Target, the transcription factor Adf-1-like from Liolophura japonica (possibly a single domain of it): MPGQWSTEEIKQLICEVEERPTLWNVLVDEYRDRVKKSDSWKQVAEALNKEQCEVEKKFHTLRTQYAAEVKAEEKRKSGSEGVVKKSKWQYMEALSFVGAGMKKRQGSSSEVGPLYAC

Starting design, a 91-residue minibinder: SDERYARIIKNIGEQIRTLARVLERVRRTGDRVRLDEARAVTKALIRRVRRLIRRLESEKRRSEITERFIAVLRFFLRELRRILAALEALQ

The two are predicted to dock like this:
Amino acid sequence: MPGQWSTEEIKQLICEVEERPTLWNVLVDEYRDRVKKSDSWKQVAEALNKEQCEVEKKFHTLRTQYAAEVKAEEKRKSGSEGVVKKSKWQYMEALSFVGAGMKKRQGSSSEVGPLYAC
Amino acid sequence: SDERYARIIKNIGEQIRTLARVLERVRRTGDRVRLDEARAVTKALIRRVRRLIRRLESEKRRSEITERFIAVLRFFLRELRRILAALEALQ
Repeated sequence: MPGQWSTEEIKQLICEVEERPTLWNVLVDEYRDRVKKSDSWKQVAEALNKEQCEVEKKFHTLRTQYAAEVKAEEKRKSGSEGVVKKSKWQYMEALSFVGAGMKKRQGSSSEVGPLYAC
Repeated sequence: SDERYARIIKNIGEQIRTLARVLERVRRTGDRVRLDEARAVTKALIRRVRRLIRRLESEKRRSEITERFIAVLRFFLRELRRILAALEALQ
């Protein structure tokens, strides 16, 4: 099976990351602490019974897709007066907390903020 | 389960205090660094708190501690909305 990630595992990954502001909240001091961030990823990996590098890589992929979905949604807003068609991607709402680190620029590609990568 | 919610609530409280400190810094110094991030984090926490309240309210057997969690989360929601309004006024 490609990916080795079930929908249930992906939902759990998102929940575990959201619980750990060190991994996403740019305002907390621990966000910049490499040791504390690594410890948080280790806890996520343990909760899912997966390797730390694997969960970090998977979440980076999800964050990248989220950024693409946000960009696509913004384009639909520009072309639609007052009515917005929301993304159909099943993780869009669950990942909304990662938007805190994303820069918003009209007409340019937004780069997802720094992600902790393996 | 009760321990998990207590930990979540404690962490959200800490994040609210961090947001309040960012708001105070912008007011005191005019330094708008992190203002956009603070607004976005506040919105994310509002969504999180609302989801937690809905989940807890949907439990068929609601214990006294569940009611206490809901009460704290409703207080957090009010504080987060106040912070969001203040941050948006500074835009």

The site ran from the target's acidic Glu16, Glu18 and Glu19 past Pro21 to a loop carrying Trp24, Asn25, Val26 and Leu27, and included Ser96, Phe97 and Ala100 on another helix. The binder met it with its first two helices. All structures and binding outcomes here were predicted, and none was measured in the lab. Each mutant was built on and compared with the best design so far, called the reference.

## Mutant 1: Gln15

With methionine in place of Gln15, the design looked like a far worse binder than the reference in the prediction. Gln15, on binder helix 1, had rested against target Pro21 and hydrogen-bonded to Asn25, whereas the mutant could not be placed reliably. Methionine has similar length but no amide, which suggested that the polar tip mattered.

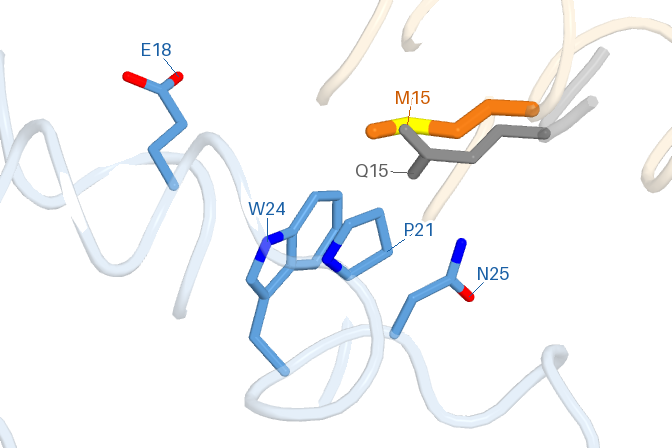
Methionine (orange) in place of Gln15 (gray), with target Glu18, Pro21, Trp24 and Asn25 in blue. In every panel, a dashed line is a polar contact in that particular model; some don't hold up in repeat predictions, and the text doesn't count them.

## Mutant 2: Asp2 and Arg50

With asparagine in place of Asp2 and glutamine in place of Arg50, predicted affinity increased, and both replacements were kept. Neither position, on helices 1 and 2 respectively, touched the target consistently before or after. The contacts therefore did not explain the gain, and neither replacement could be credited alone.

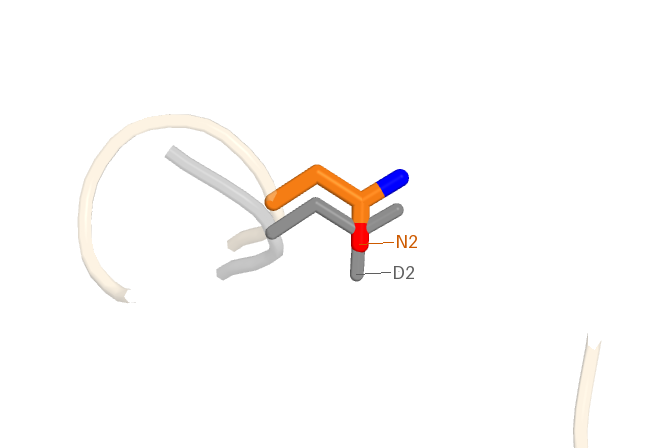
Asparagine in place of Asp2, with no target residue near enough to draw.

## Mutant 3: Arg47

Leucine in place of Arg47, set against the new reference, came out worse in the calculation. This helix 2 arginine had hydrogen-bonded to target Ser96, which a leucine side chain cannot do, and the leucine found no lasting partner. The binder shifted, losing Arg4's salt bridges to target Glu16 and Glu19, while its Arg25 paired with target Asp29. The link to Ser96 may have helped hold it in position.

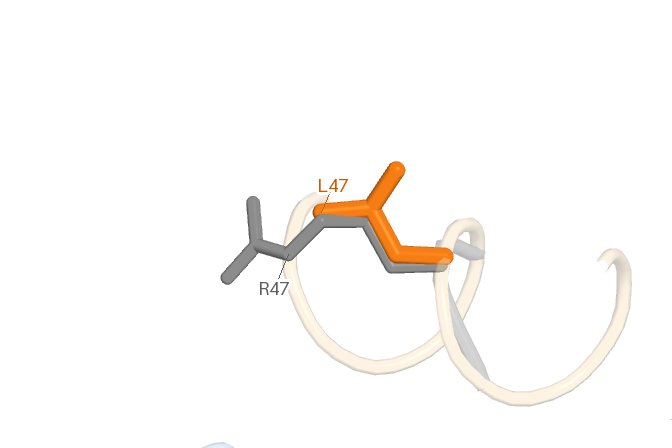
Leucine in place of Arg47, with the old binder overlaid on the new pose and no target residue near enough to draw.

## Mutant 4: Glu37

In this model, glutamine in place of Glu37 appeared to leave the binder far better at binding the target, and the mutant became the reference. Both side chains lay against target Val26 from helix 2, so no new contact accounted for the gain. Glutamine keeps glutamate's shape without its charge, and a neutral amide may have been easier to accommodate beside a hydrophobic valine.

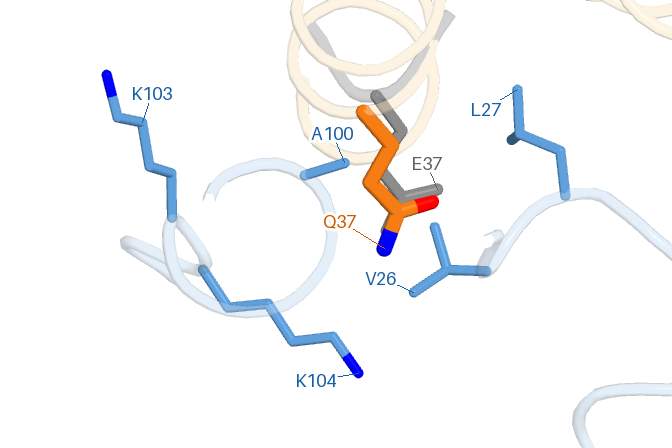
Glutamine in place of Glu37, near target Val26, Leu27, Ala100, Lys103 and Lys104.

## Mutant 5: Ala44 and Arg47

The mutant with glutamate in place of Ala44 and glutamine in place of Arg47 looked like a much poorer binder in the model. On helix 2, Ala44 had nestled against target Trp24 and Phe97. Glu44 met Ala100 instead, and Gln47 did not keep the hydrogen bonds to Ser96. The binder moved, taking its Gln15 off target Pro21 and Asn25. Either replacement could have contributed.

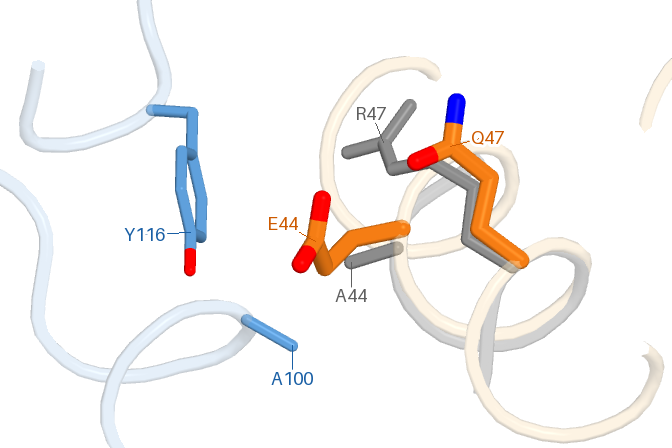
Glutamate in place of Ala44 and glutamine in place of Arg47, with target Ala100 and Tyr116 and the old binder overlaid on the new pose.

## Mutant 6: Asn11 and Leu45

With phenylalanine in place of Asn11 and lysine in place of Leu45, computed affinity fell sharply. Asn11 on helix 1 had touched target Pro21, and Leu45 on helix 2 had leaned on Trp24. No dependable binding arrangement emerged for the mutant. Extra bulk at 11 and a charge at the formerly hydrophobic 45 were both plausible causes.

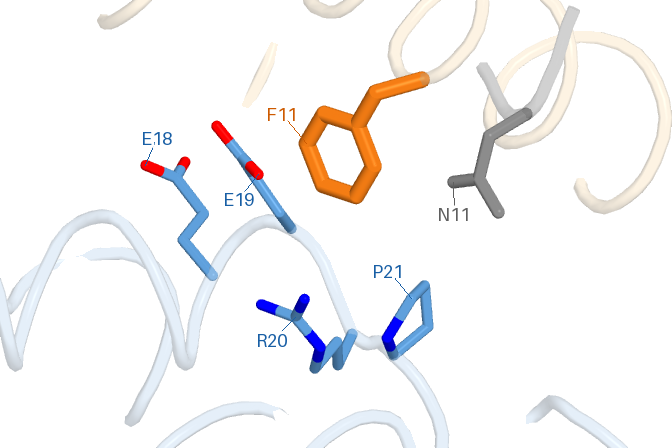
Phenylalanine in place of Asn11, near target Glu18, Glu19, Arg20 and Pro21.

## Mutant 7: Leu45

For phenylalanine in place of Leu45, the predicted result against the reference was far worse. The ring still contacted target Trp24, but binder Thr18 came off Leu27 and binder Arg47 lost its hydrogen bond to the Ser96 backbone. Hydrophobicity alone was apparently insufficient, perhaps because a broad, rigid ring fitted less well than leucine.

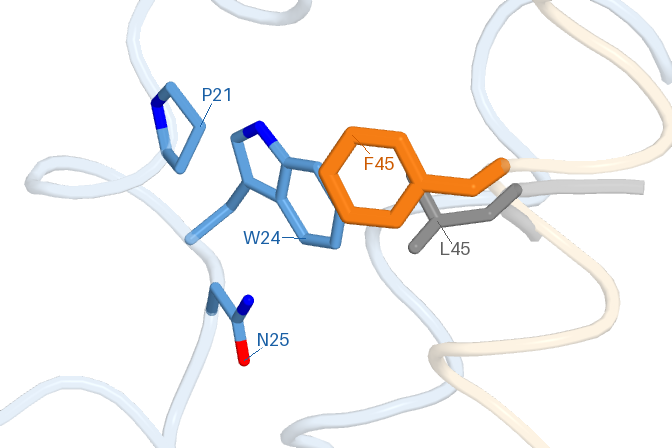
Phenylalanine in place of Leu45, beside target Pro21, Trp24 and Asn25.

## Mutant 8: Ala44

As modelled, aspartate in place of Ala44 left the binder much worse at binding. Position 44 moved from target Trp24 and Phe97 to Gly99 and Ala100. In the shifted pose, binder Arg4 lost Glu19 and binder Gln15 lost Pro21 and Asn25, as had happened in mutant 5. An acid here was thus enough to do the damage, probably because the aromatic patch suited a small, nonpolar side chain.

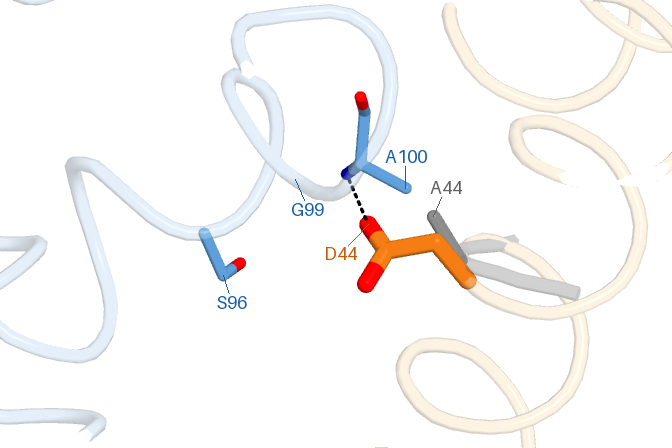
Aspartate in place of Ala44, with target Ser96, Gly99 and Ala100 and the old binder overlaid on the new pose.

## Mutant 9: Arg34

With asparagine in place of Arg34, the modelled design looked like a far weaker binder than the reference. Arg34, on helix 2, had sat close to target Arg32, so removing its charge might have been expected to relieve repulsion. Asn34 touched target Leu27, while binder Val22 lost contact with that residue. This small exchange did not readily explain so large a loss.

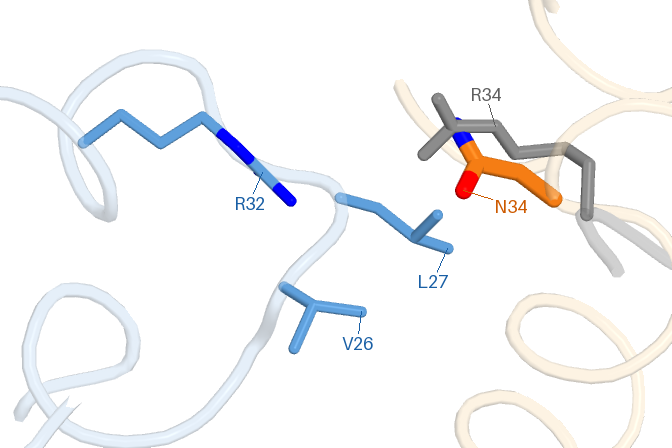
Asparagine in place of Arg34, near target Val26, Leu27 and Arg32.

## Mutant 10: Arg4 and Asn11

With proline in place of Arg4 and tryptophan in place of Asn11, expected affinity dropped steeply. Arg4 had formed a salt bridge with target Glu19, and Asn11 had lain against Pro21. The mutant's position on the target was uncertain. Proline removed a charge and could have disturbed helix 1, while tryptophan could have crowded the interface, but their effects were not separated.

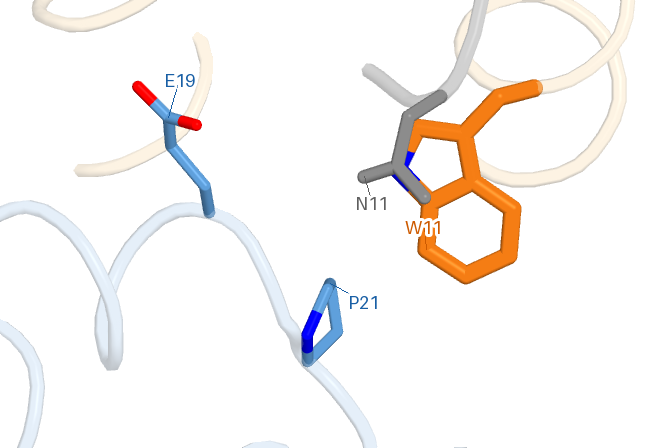
Tryptophan in place of Asn11, beside target Glu19 and Pro21.

## Mutant 11: Arg48

Tyrosine in place of Arg48 was computed to be about equivalent to the reference and was not kept. Both side chains rested on target Glu18 from helix 2. Gains elsewhere, including a hydrogen bond from binder Asn11 to the Glu19 backbone, came with losses, including binder Arg47's bond to the Ser96 backbone. Arg48's initial salt bridge to Glu18 was already absent from the reference, which may be why its charge was dispensable.

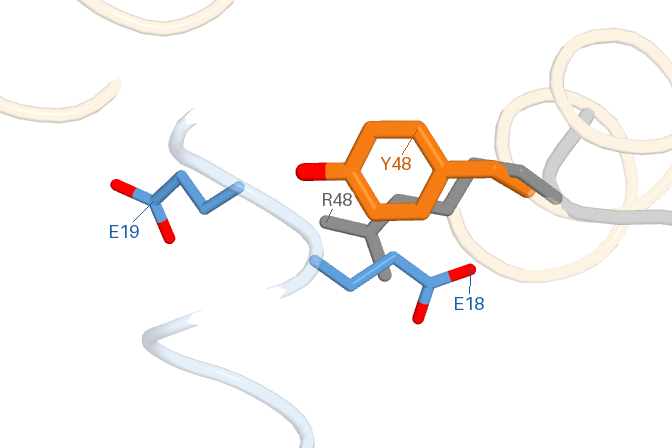
Tyrosine in place of Arg48, near target Glu18 and Glu19.

## Mutant 12: Val41

In the model, leucine in place of Val41 appeared to make binding far worse. This helix 2 valine had fitted against target Asn25 and Leu27, whereas leucine touched Trp24, Leu27, Ala100 and Gly101. The pose changed, breaking binder Gln15's hydrogen bond to Asn25 and lifting binder Ala44 off Trp24 and Phe97. The longer side chain seemed to win its contacts at its neighbours' expense.

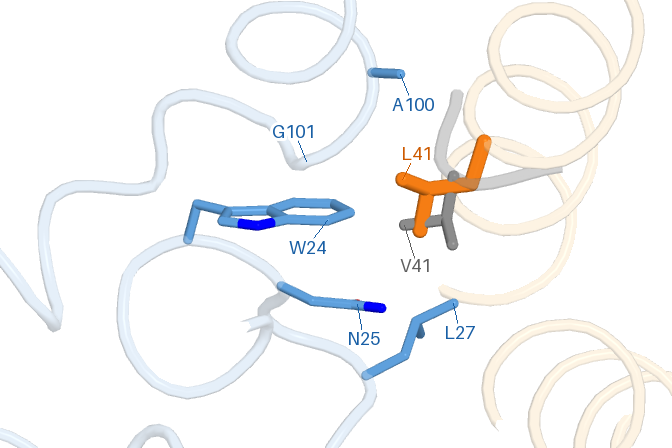
Leucine in place of Val41, among target Trp24, Asn25, Leu27, Ala100 and Gly101.

## Mutant 13: Gln37

Methionine in place of Gln37 gave what looked, in the prediction, like a much worse binder. Gln37 had contacted target Val26, and the mutant settled into no trustworthy pose. Methionine is also uncharged, so neutrality could not be the whole explanation for mutant 4. The position seemed to prefer a side chain that was polar as well as neutral.

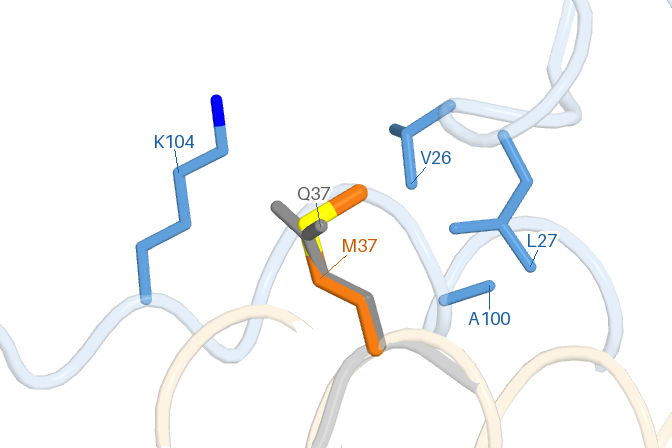
Methionine in place of Gln37, overlaid on the earlier pose, with target Val26, Leu27, Ala100 and Lys104.

## Mutant 14: Gln15 and Val33

With arginine in place of Gln15 and phenylalanine in place of Val33, predicted affinity decreased greatly. The mutant could not be positioned with confidence. Val33 on helix 2 had made no consistent contact, while Gln15 had engaged target Pro21 and Asn25. That made position 15 the likelier cause, although the pair could not establish it.

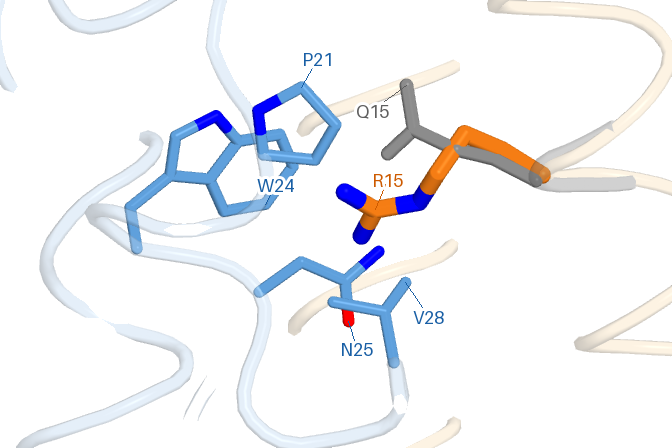
Arginine in place of Gln15, overlaid on the earlier pose, with target Pro21, Trp24, Asn25 and Val28.

## Mutant 15: Arg48

Glutamine in place of Arg48, compared with the reference, was predicted to be better and was carried forward. Gln48 still lay against target Glu18. Binder Asn11 gained a hydrogen bond to the Glu19 backbone, and binder Arg47 lost its bond to the Ser96 backbone. Tyrosine had also removed the charge and produced both changes without benefit, so these alone did not explain the gain. Glutamine's smaller, flexible side chain may have fitted better.

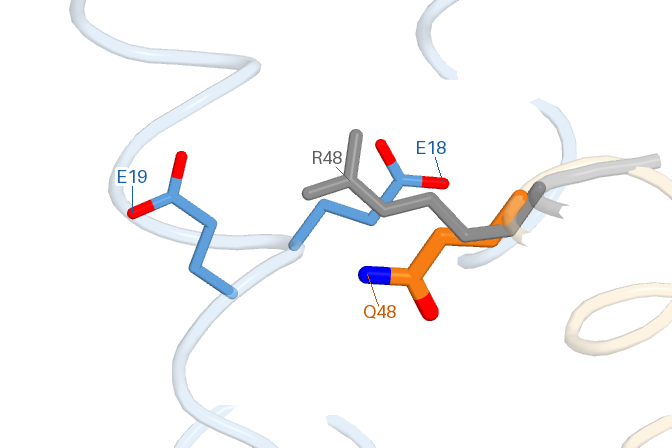
Glutamine in place of Arg48, near target Glu18 and Glu19.

## Mutant 16: Gln15 and Arg47

In this model, arginine in place of Gln15 with glycine in place of Arg47 left the binder far worse at binding. Arg15 touched target Pro21 and Val28 but lacked the hydrogen bond to Asn25, and Gly47 had no side chain to reach Ser96. New links from binder Arg51 and Arg54 to target Glu93 did not compensate. Either replacement could have been responsible, and glycine may also have loosened helix 2.

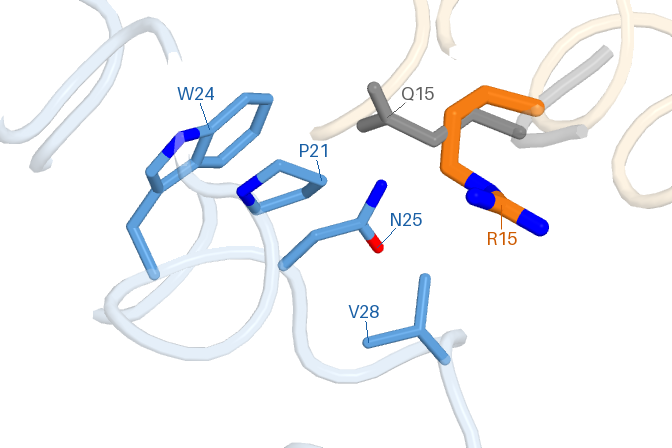
Arginine in place of Gln15, beside target Pro21, Trp24, Asn25 and Val28.

## The resulting design

The best design overall was mutant 15: SNERYARIIKNIGEQIRTLARVLERVRRTGDRVRLDQARAVTKALIRQVQRLIRRLESEKRRSEITERFIAVLRFFLRELRRILAALEALQ

It carried asparagine in place of Asp2 and glutamine in place of Glu37, Arg48 and Arg50. Its interface was modelled with confidence, and it was predicted to bind far better than the starting design.

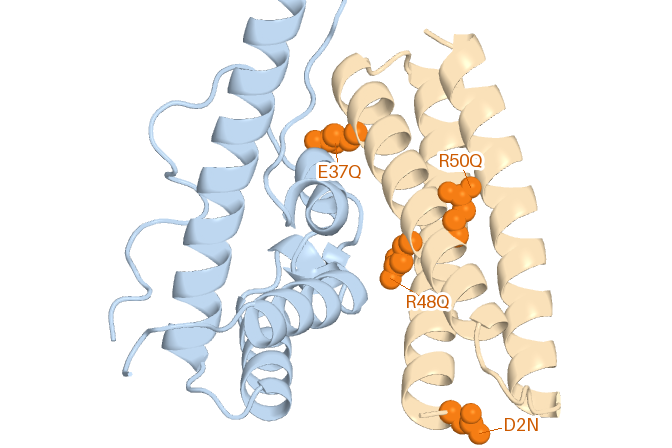
The whole final complex, with the target pale blue, the binder pale orange and side chains that differ from the start as orange spheres.

## What the predictions favored

The predictions favored compact, nonpolar side chains in the middle of binder helix 2: Val41 against target Asn25 and Leu27, Ala44 against Trp24 and Phe97, and Leu45 against Trp24. Around them, they favored glutamine at binder position 15 for Pro21 and Asn25, at 37 beside Val26, and at 48 beside Glu18.

The best design also kept binder Asn11 against target Pro21 and the Glu19 backbone, and binder Arg47 hydrogen-bonded to Ser96. Its Arg4, Arg7 and Arg51 paired with the target's acidic patch, though none of these three was tested alone. Binder Arg34 was preferred to asparagine despite the nearby target Arg32.

The changes to avoid, on these predictions, were extra bulk at 41 or 45, an acid at 44, methionine for the amide at 15 or 37, and leucine at 47. Aromatics at 11 and arginine at 15 were also suspect, although they appeared only alongside other replacements.